# Designing a minibinder against a trigger factor C-terminal domain-containing protein

Target, a trigger factor C-terminal domain-containing protein (possibly a single domain of it): MASTELDPFIEDILRDKKLPAIDDAVRTQLVSDLKDRLLDQIDRAIIEALPEARIDGLNELLDREASEAEVHEYVAASGVDVKRVTVTAMLQFRDFYLRSHEERSGR

Starting minibinder: SSELLELAQSGLSDEEIAEKIEEKIEDLEEELEMLEELREETGGNDEEINEAIEYVEGEIKFYEIVYNILS

The two are predicted to dock like this:
């Protein structure tokens, strides 16, 4: 579910930056890179929201390569509002990226 | 932009935030309708009107993405 919205979210960020002089292959790589960075930021935000007592259990799930659904259930059962943390991290990522573009463009 | 971040960091529930997003989308859709009528009245060649339409369409898409995650 969360991964289905990442691509359109990244495309929306790039649309706002108006990066028209980019080769298609370069643009595809940029989208992939930004998606990886966003996923990392979301993952870190979730870990930061996780109660300390629950961290070892998450590490055990990740070590045995538990499914995304199982990890999501564990995080949610730990009291983390996964949707809210995810949206907040995505919006913080977007604001940071767009501000960096504004500063470089000098608008 | 920062308006949504403020909502996400508020004490409102996900459902309450989604309702506010839905209201924003409705307002934007009304604005789009007015801009589309203006585009028709002016023949479709006014760059400022066309840019405004693209901006509003982009805002609708952005708010829909956030709505889909929360709902």
């Amino acid at each position: 579910m969360a991964s289905t919205e990442l691509d359109p979210f990244i495309e929306d960020i790039l649309r706002d930056k108006k990066l028209p002089a980019i080769d298609d292959a370069v643009r595809t790589q940029l989208v992939s890179d930004l998606k990886d960075r966003l996923l990392d930021q979301i993952d870190r935000a979730i870990i930061e929201a996780l109660p300390e007592a629950r961290i070892d259990g998450l590490n055990e799930l990740l070590d045995r390569e538990a499914s995304e659904a199982e990890v999501h259930e564990y995080v949610a059962a730990s009291g983390v509002d996964v949707k809210r943390v995810t949206v907040t991290a995505m919006l913080q990522f977007r604001d940071f990226y767009l501000r960096s573009h504004e500063e470089r463009s000098g608008r | 932009s920062s308006e949504l971040l403020e909502l996400a960091q508020s004490g409102l529930s996900d459902e309450e935030i989604a309702e506010k997003i839905e209201e924003k989308i409705e307002d934007l859709e009304e604005e789009l309708e007015m801009l589309e009528e203006l585009r028709e009245e002016t023949g479709g060649n006014d760059e400022e009107i066309n840019e405004a339409i693209e901006y509003v369409e982009g805002e609708i898409k952005f708010y829909e993405i956030v709505y889909n995650i929360l709902s």

Every structure and outcome here comes from computational prediction, with nothing measured in the lab.

## Candidate 1: G58W/I65R

In the binder's third helix, Gly58 grazes the target's Asp12 and Arg15, while Ile65 rests against its Pro8 and Phe9.

The modelled interface is essentially unchanged, so the starting design stays. Trp58 hydrogen-bonds to the backbone of target Asp12, and Arg65 forms a salt bridge with that residue while keeping the old packing. Losses elsewhere, including binder Phe62's contact with target Leu91, may offset these gains.

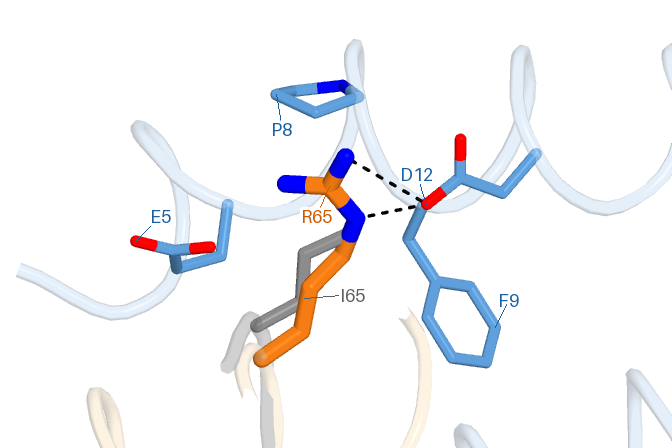
I65R near target Glu5, Pro8, Phe9 and Asp12, with the old side chain gray, the new one orange and target residues blue. Here and below, any dashes link polar atoms that lie close in one sampled model; only those that persist from model to model count as bonds in the text.

## Candidate 2: A8Y

Ala8, in the binder's first helix, sits against target Thr88 and makes a backbone hydrogen bond to target Arg84.

The modelled interface deteriorates sharply. Tyr8 keeps the hydrogen bond but lies against target Val87 and Leu91, while binder Phe62 and Leu70 lose hydrophobic contacts. The ring is probably too bulky here and disturbs the third helix's fit.

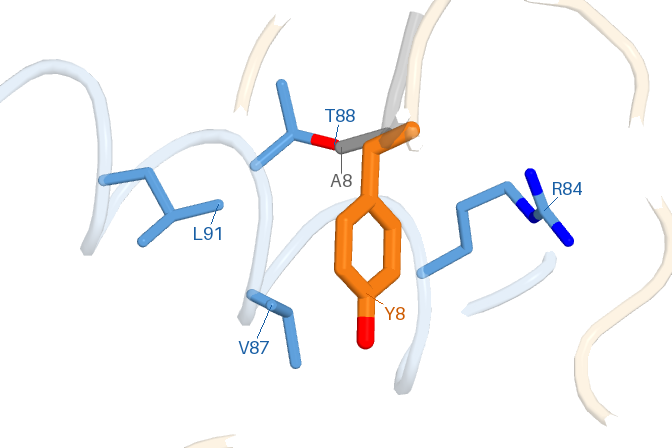
A8Y with target Arg84, Val87, Thr88 and Leu91.

## Candidate 3: I69K/L70I

Near the binder's C-terminus, Ile69 touches target Glu5, Val87 and Met90, and Leu70 touches target Lys83 and Val87.

The pair is predicted to be harmless, but is not kept. Lys69 retains only target Met90, and Ile70 only target Val87. This end of the helix seems to tolerate some loss of packing.

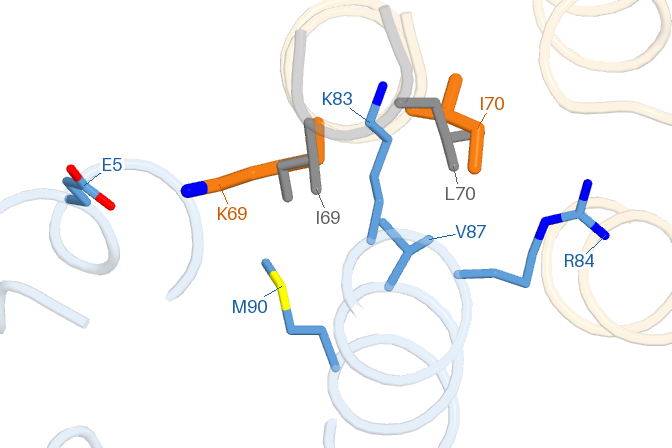
I69K/L70I with target Glu5, Lys83, Arg84, Val87 and Met90.

## Candidate 4: S1E/E59D

The binder's N-terminal Ser1 brushes target Arg94 and Asp95. Glu59, in the third helix, lies near the similarly charged target Asp16.

Together the substitutions are predicted to be harmful. Glu1 just reaches target Asp95, and Asp59 just reaches target Arg15. A new acid near Asp95 could be unfavorable, but such faint contacts leave the cause unclear.

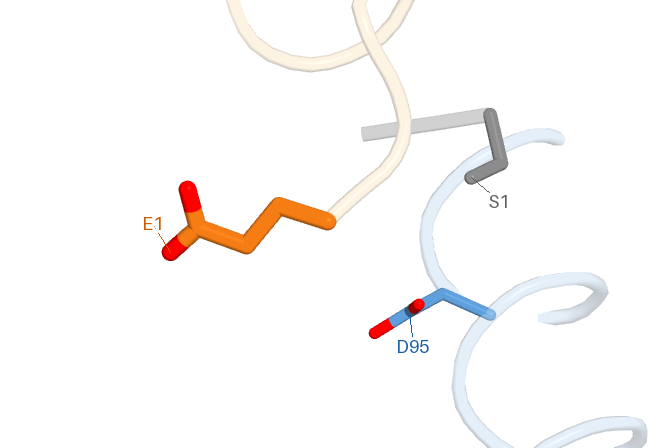
S1E near target Asp95, with the old binder laid onto the new pose.

## Candidate 5: D14N

Asp14, in the binder's second helix, forms a salt bridge with target Arg84 but also sits close to target Asp81.

The modelled interface improves, making this the best design so far. Asn14 hydrogen-bonds to both target residues. Its neutral amide is about the size of the carboxylate and can both donate and accept hydrogen bonds. Removing the repulsion from Asp81 apparently outweighs giving up the salt bridge.

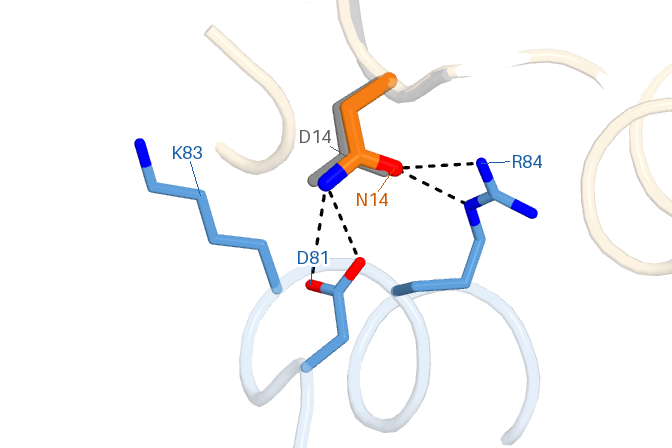
D14N with target Asp81, Lys83 and Arg84.

## Candidate 6: S10G/L12A

Ser10 and Leu12 lie in the loop between the binder's first two helices, each making a backbone hydrogen bond to target Arg84.

Predicted binding falls steeply, and the D14N design stands. Ala12 keeps its bond, but Gly10 is left with only glancing contact. Glycine's flexibility, the loss of leucine's bulk, or both may loosen the loop: even backbone contacts depend on side chains to hold them in position.

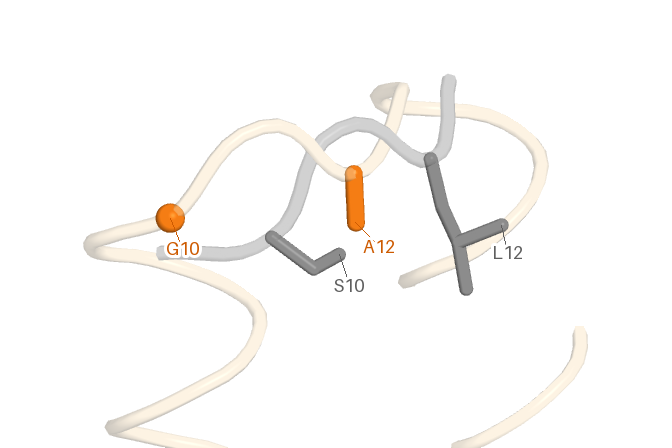
S10G/L12A, with no target residue close enough to be drawn.

## Candidate 7: L4V/Q9H

In the binder's first helix, Leu4 leans on target Leu91, and Gln9 skims target Thr88 and Gln92.

This pair is predicted to be very harmful. Val4 still meets target Leu91 and His9 settles against target Thr88, but binder Ala8 loses its packing and Ser10 its hydrogen bond. The helix may have shifted, though either substitution could be responsible.

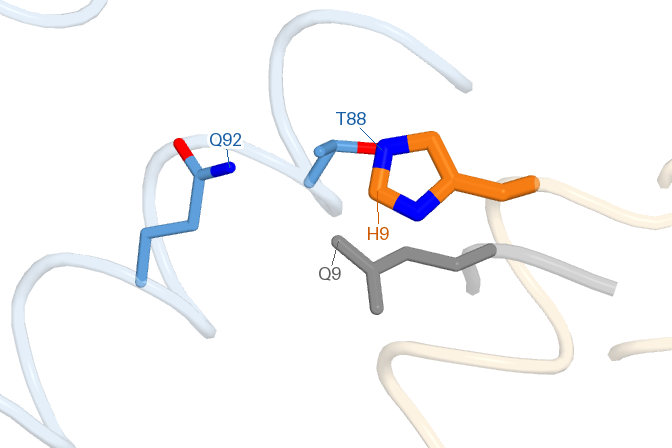
Q9H with target Thr88 and Gln92.

## Candidate 8: E51D

Glu51, in the binder's third helix, has no lasting contact with the target.

The modelled interface holds steady, and the substitution is dropped. Asp51 makes no lasting contact either, so shortening this acid probably changes little that the target encounters.

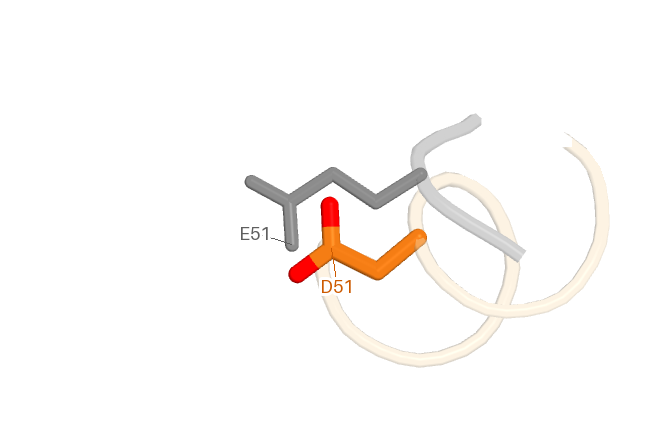
E51D, with no target residue near enough to show.

## Candidate 9: L5K/S71D

Leu5, in the binder's first helix, nestles against target Leu91 and Gln92. The terminal Ser71 makes a backbone hydrogen bond to target Lys83.

The result is a much poorer modelled interface. Asp71 preserves the backbone bond. Lys5 still touches target Leu91 and gains a salt bridge to target Asp95, but approaches the positive target Arg99, while binder Ala8 loses its packing. A charge may be a poor trade for leucine here, although S71D could also contribute.

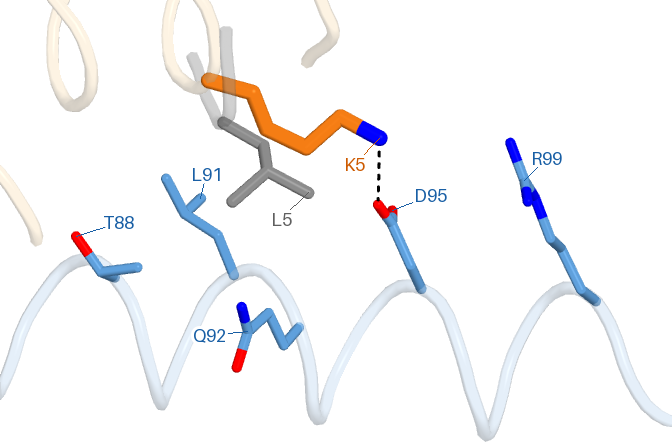
L5K with target Thr88, Leu91, Gln92, Asp95 and Arg99.

## Candidate 10: A8S/V66I

Binder Ala8 touches target Thr88 and bonds through its backbone to target Arg84. Val66, in the third helix, contacts target Val87.

The pair is predicted to be helpful and, with D14N retained, becomes the best design so far. Ser8 keeps alanine's contacts and adds hydrogen bonds to target Thr88, while Ile66 spans target Val87 and Leu91. A small hydroxyl plausibly fits where tyrosine's ring did not, and isoleucine's extra carbon may cover more hydrophobic surface. Their separate contributions are unknown.

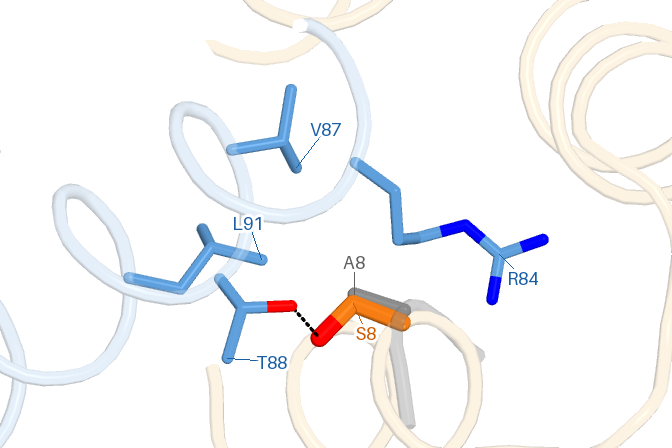
A8S with target Arg84, Val87, Thr88 and Leu91.

## Candidate 11: E37K/E54S

Glu37, in the binder's second helix, has no consistent target contact. Glu54, in the third, only grazes target Arg15.

The prediction hardly moves, so neither substitution is carried forward. Neither Lys37 nor Ser54 engages the target steadily, which likely explains why even a charge reversal matters little.

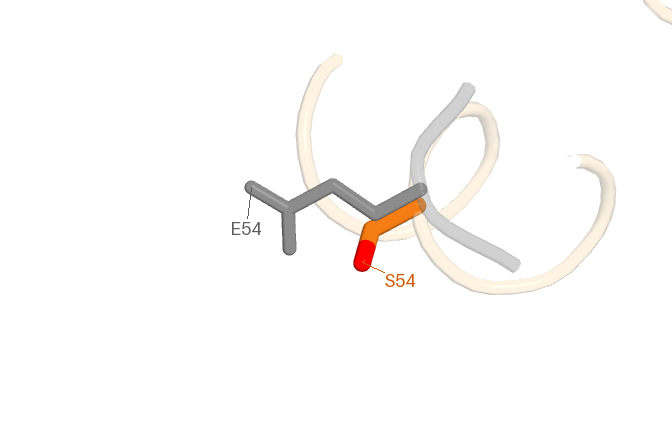
E54S, with no target residue within drawing range.

## Candidate 12: Y55H/K61V

Tyr55 and Lys61 both sit in the binder's third helix without stable target contacts.

These substitutions are predicted to be harmless, and the best design so far is unchanged. His55 remains unengaged and Val61 merely brushes target Asp12, probably too lightly to matter.

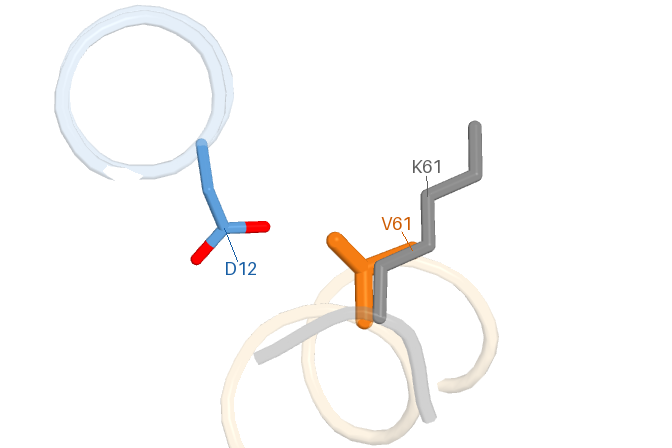
K61V with target Asp12.

## Candidate 13: E51D

This substitution returns, now on the design carrying A8S/D14N/V66I, where binder Glu51 still lacks a steady target contact.

Again the modelled interface stays level and the substitution is left behind. Asp51 finds no partner, consistent with a position outside the interface.

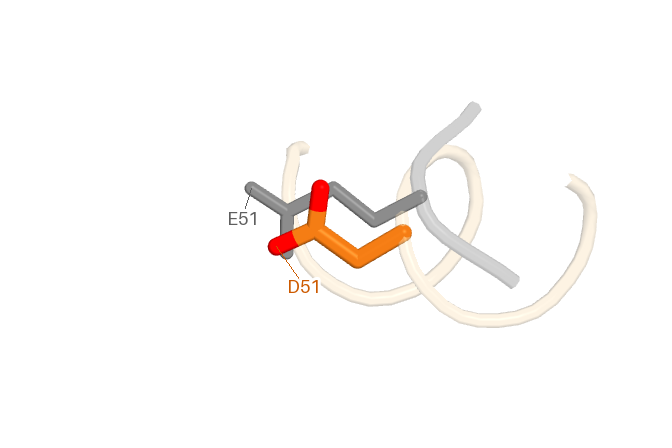
E51D, with no target residue close enough to appear.

## Candidate 14: L4Y/I17K

Binder Leu4 rests on target Leu91, and Ile17, in the second helix, lies against target Arg84.

The modelled interface deteriorates severely, and the binder can no longer be placed with confidence. New contacts therefore cannot be read. Tyrosine might crowd target Leu91, or lysine might repel target Arg84, but both ideas are conjecture.

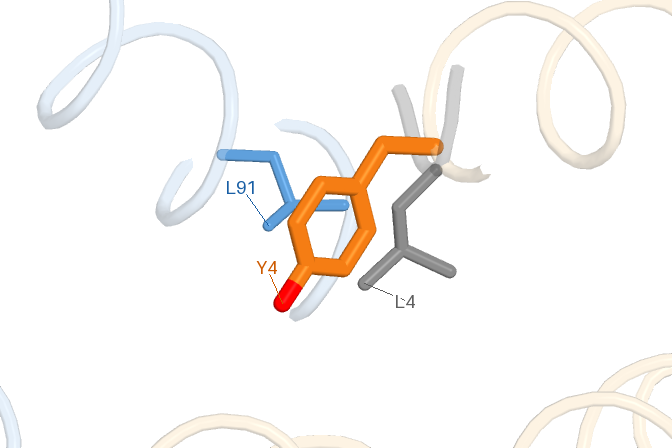
L4Y near target Leu91, with the variant laid onto the earlier design's pose.

## Candidate 15: L4F/I69K

Binder Leu4 contacts target Leu91, while Ile69 now touches target Ala2, Glu5, Val87 and Met90.

Predicted binding weakens, and the pair is discarded. Phe4 stays on target Leu91, Lys69 keeps only target Met90, and binder Gln9 loses target Thr88. A new salt bridge from binder Glu59 to target Arg94 does not make up the difference. Since I69K was tolerated in candidate 3, suspicion leans toward L4F, though the surrounding sequence differs.

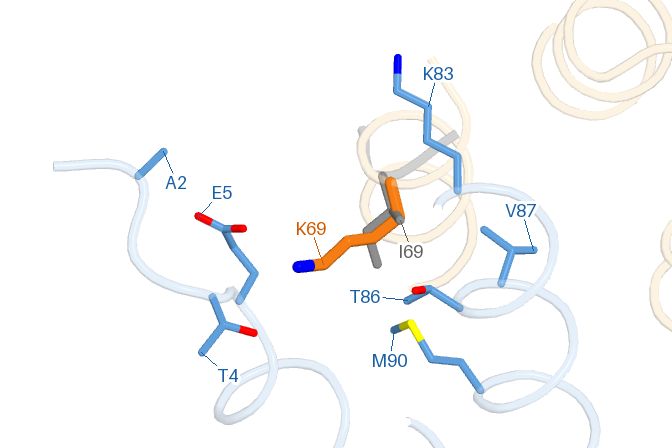
I69K with target Ala2, Thr4, Glu5, Lys83, Thr86, Val87 and Met90.

## Candidate 16: L4S/L70F

Toward opposite ends of the binder, Leu4 meets target Leu91 and Leu70 meets target Val87.

The modelled interface deteriorates greatly. Ser4 still touches target Leu91 and Phe70 reaches target Arg84 as well as Val87, but binder Phe62 loses target Phe9. Serine offers little hydrophobic surface, and the larger ring may displace the third helix; either could explain the drop.

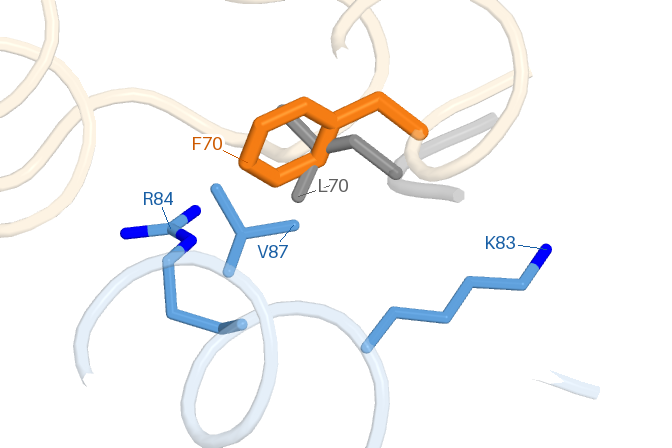
L70F with target Lys83, Arg84 and Val87.

## What the target wants from a binder

The best design overall is candidate 10, carrying A8S/D14N/V66I: SSELLELSQSGLSNEEIAEKIEEKIEDLEEELEMLEELREETGGNDEEINEAIEYVEGEIKFYEIIYNILS

Its modelled interface is confident and far better than the starting one.

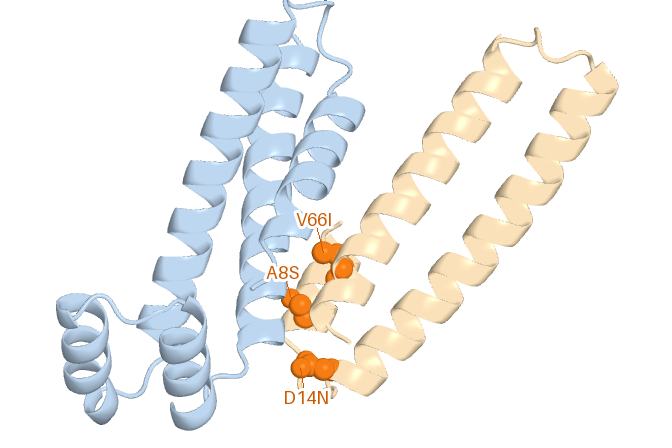
The final complex, with the target pale blue, the binder pale orange and side chains that differ from the start as orange spheres.

The predictions favor hydrophobic coverage of the target's Phe9, Val87, Met90 and Leu91. The binder supplies it through Leu4 and Leu5 in the first helix and Phe62, Ile65, Ile66, Ile69 and Leu70 in the third. Leucine looks safest at position 4: every candidate replacing it fares worse, although each also carries another substitution. Positions 65, 69 and 70 seem more forgiving.

Around target Asp81, Arg84 and Thr88, the models favor compact, neutral hydrogen-bonding groups. Asn14 is the one gain traced to a single substitution, while Ser8 helps as part of a pair with Ile66. The binder's Ser10 and Leu12 loop, whose backbone holds target Arg84, appears worth preserving, along with Ile17.

The predictions argue against a bulky ring at binder position 8, an acid at 14 and, less certainly, lysine at 5 or 17. No candidate that adds a salt bridge improves the modelled interface, and the substitutions tried at binder positions 37, 51, 54, 55 and 61 make little predicted difference.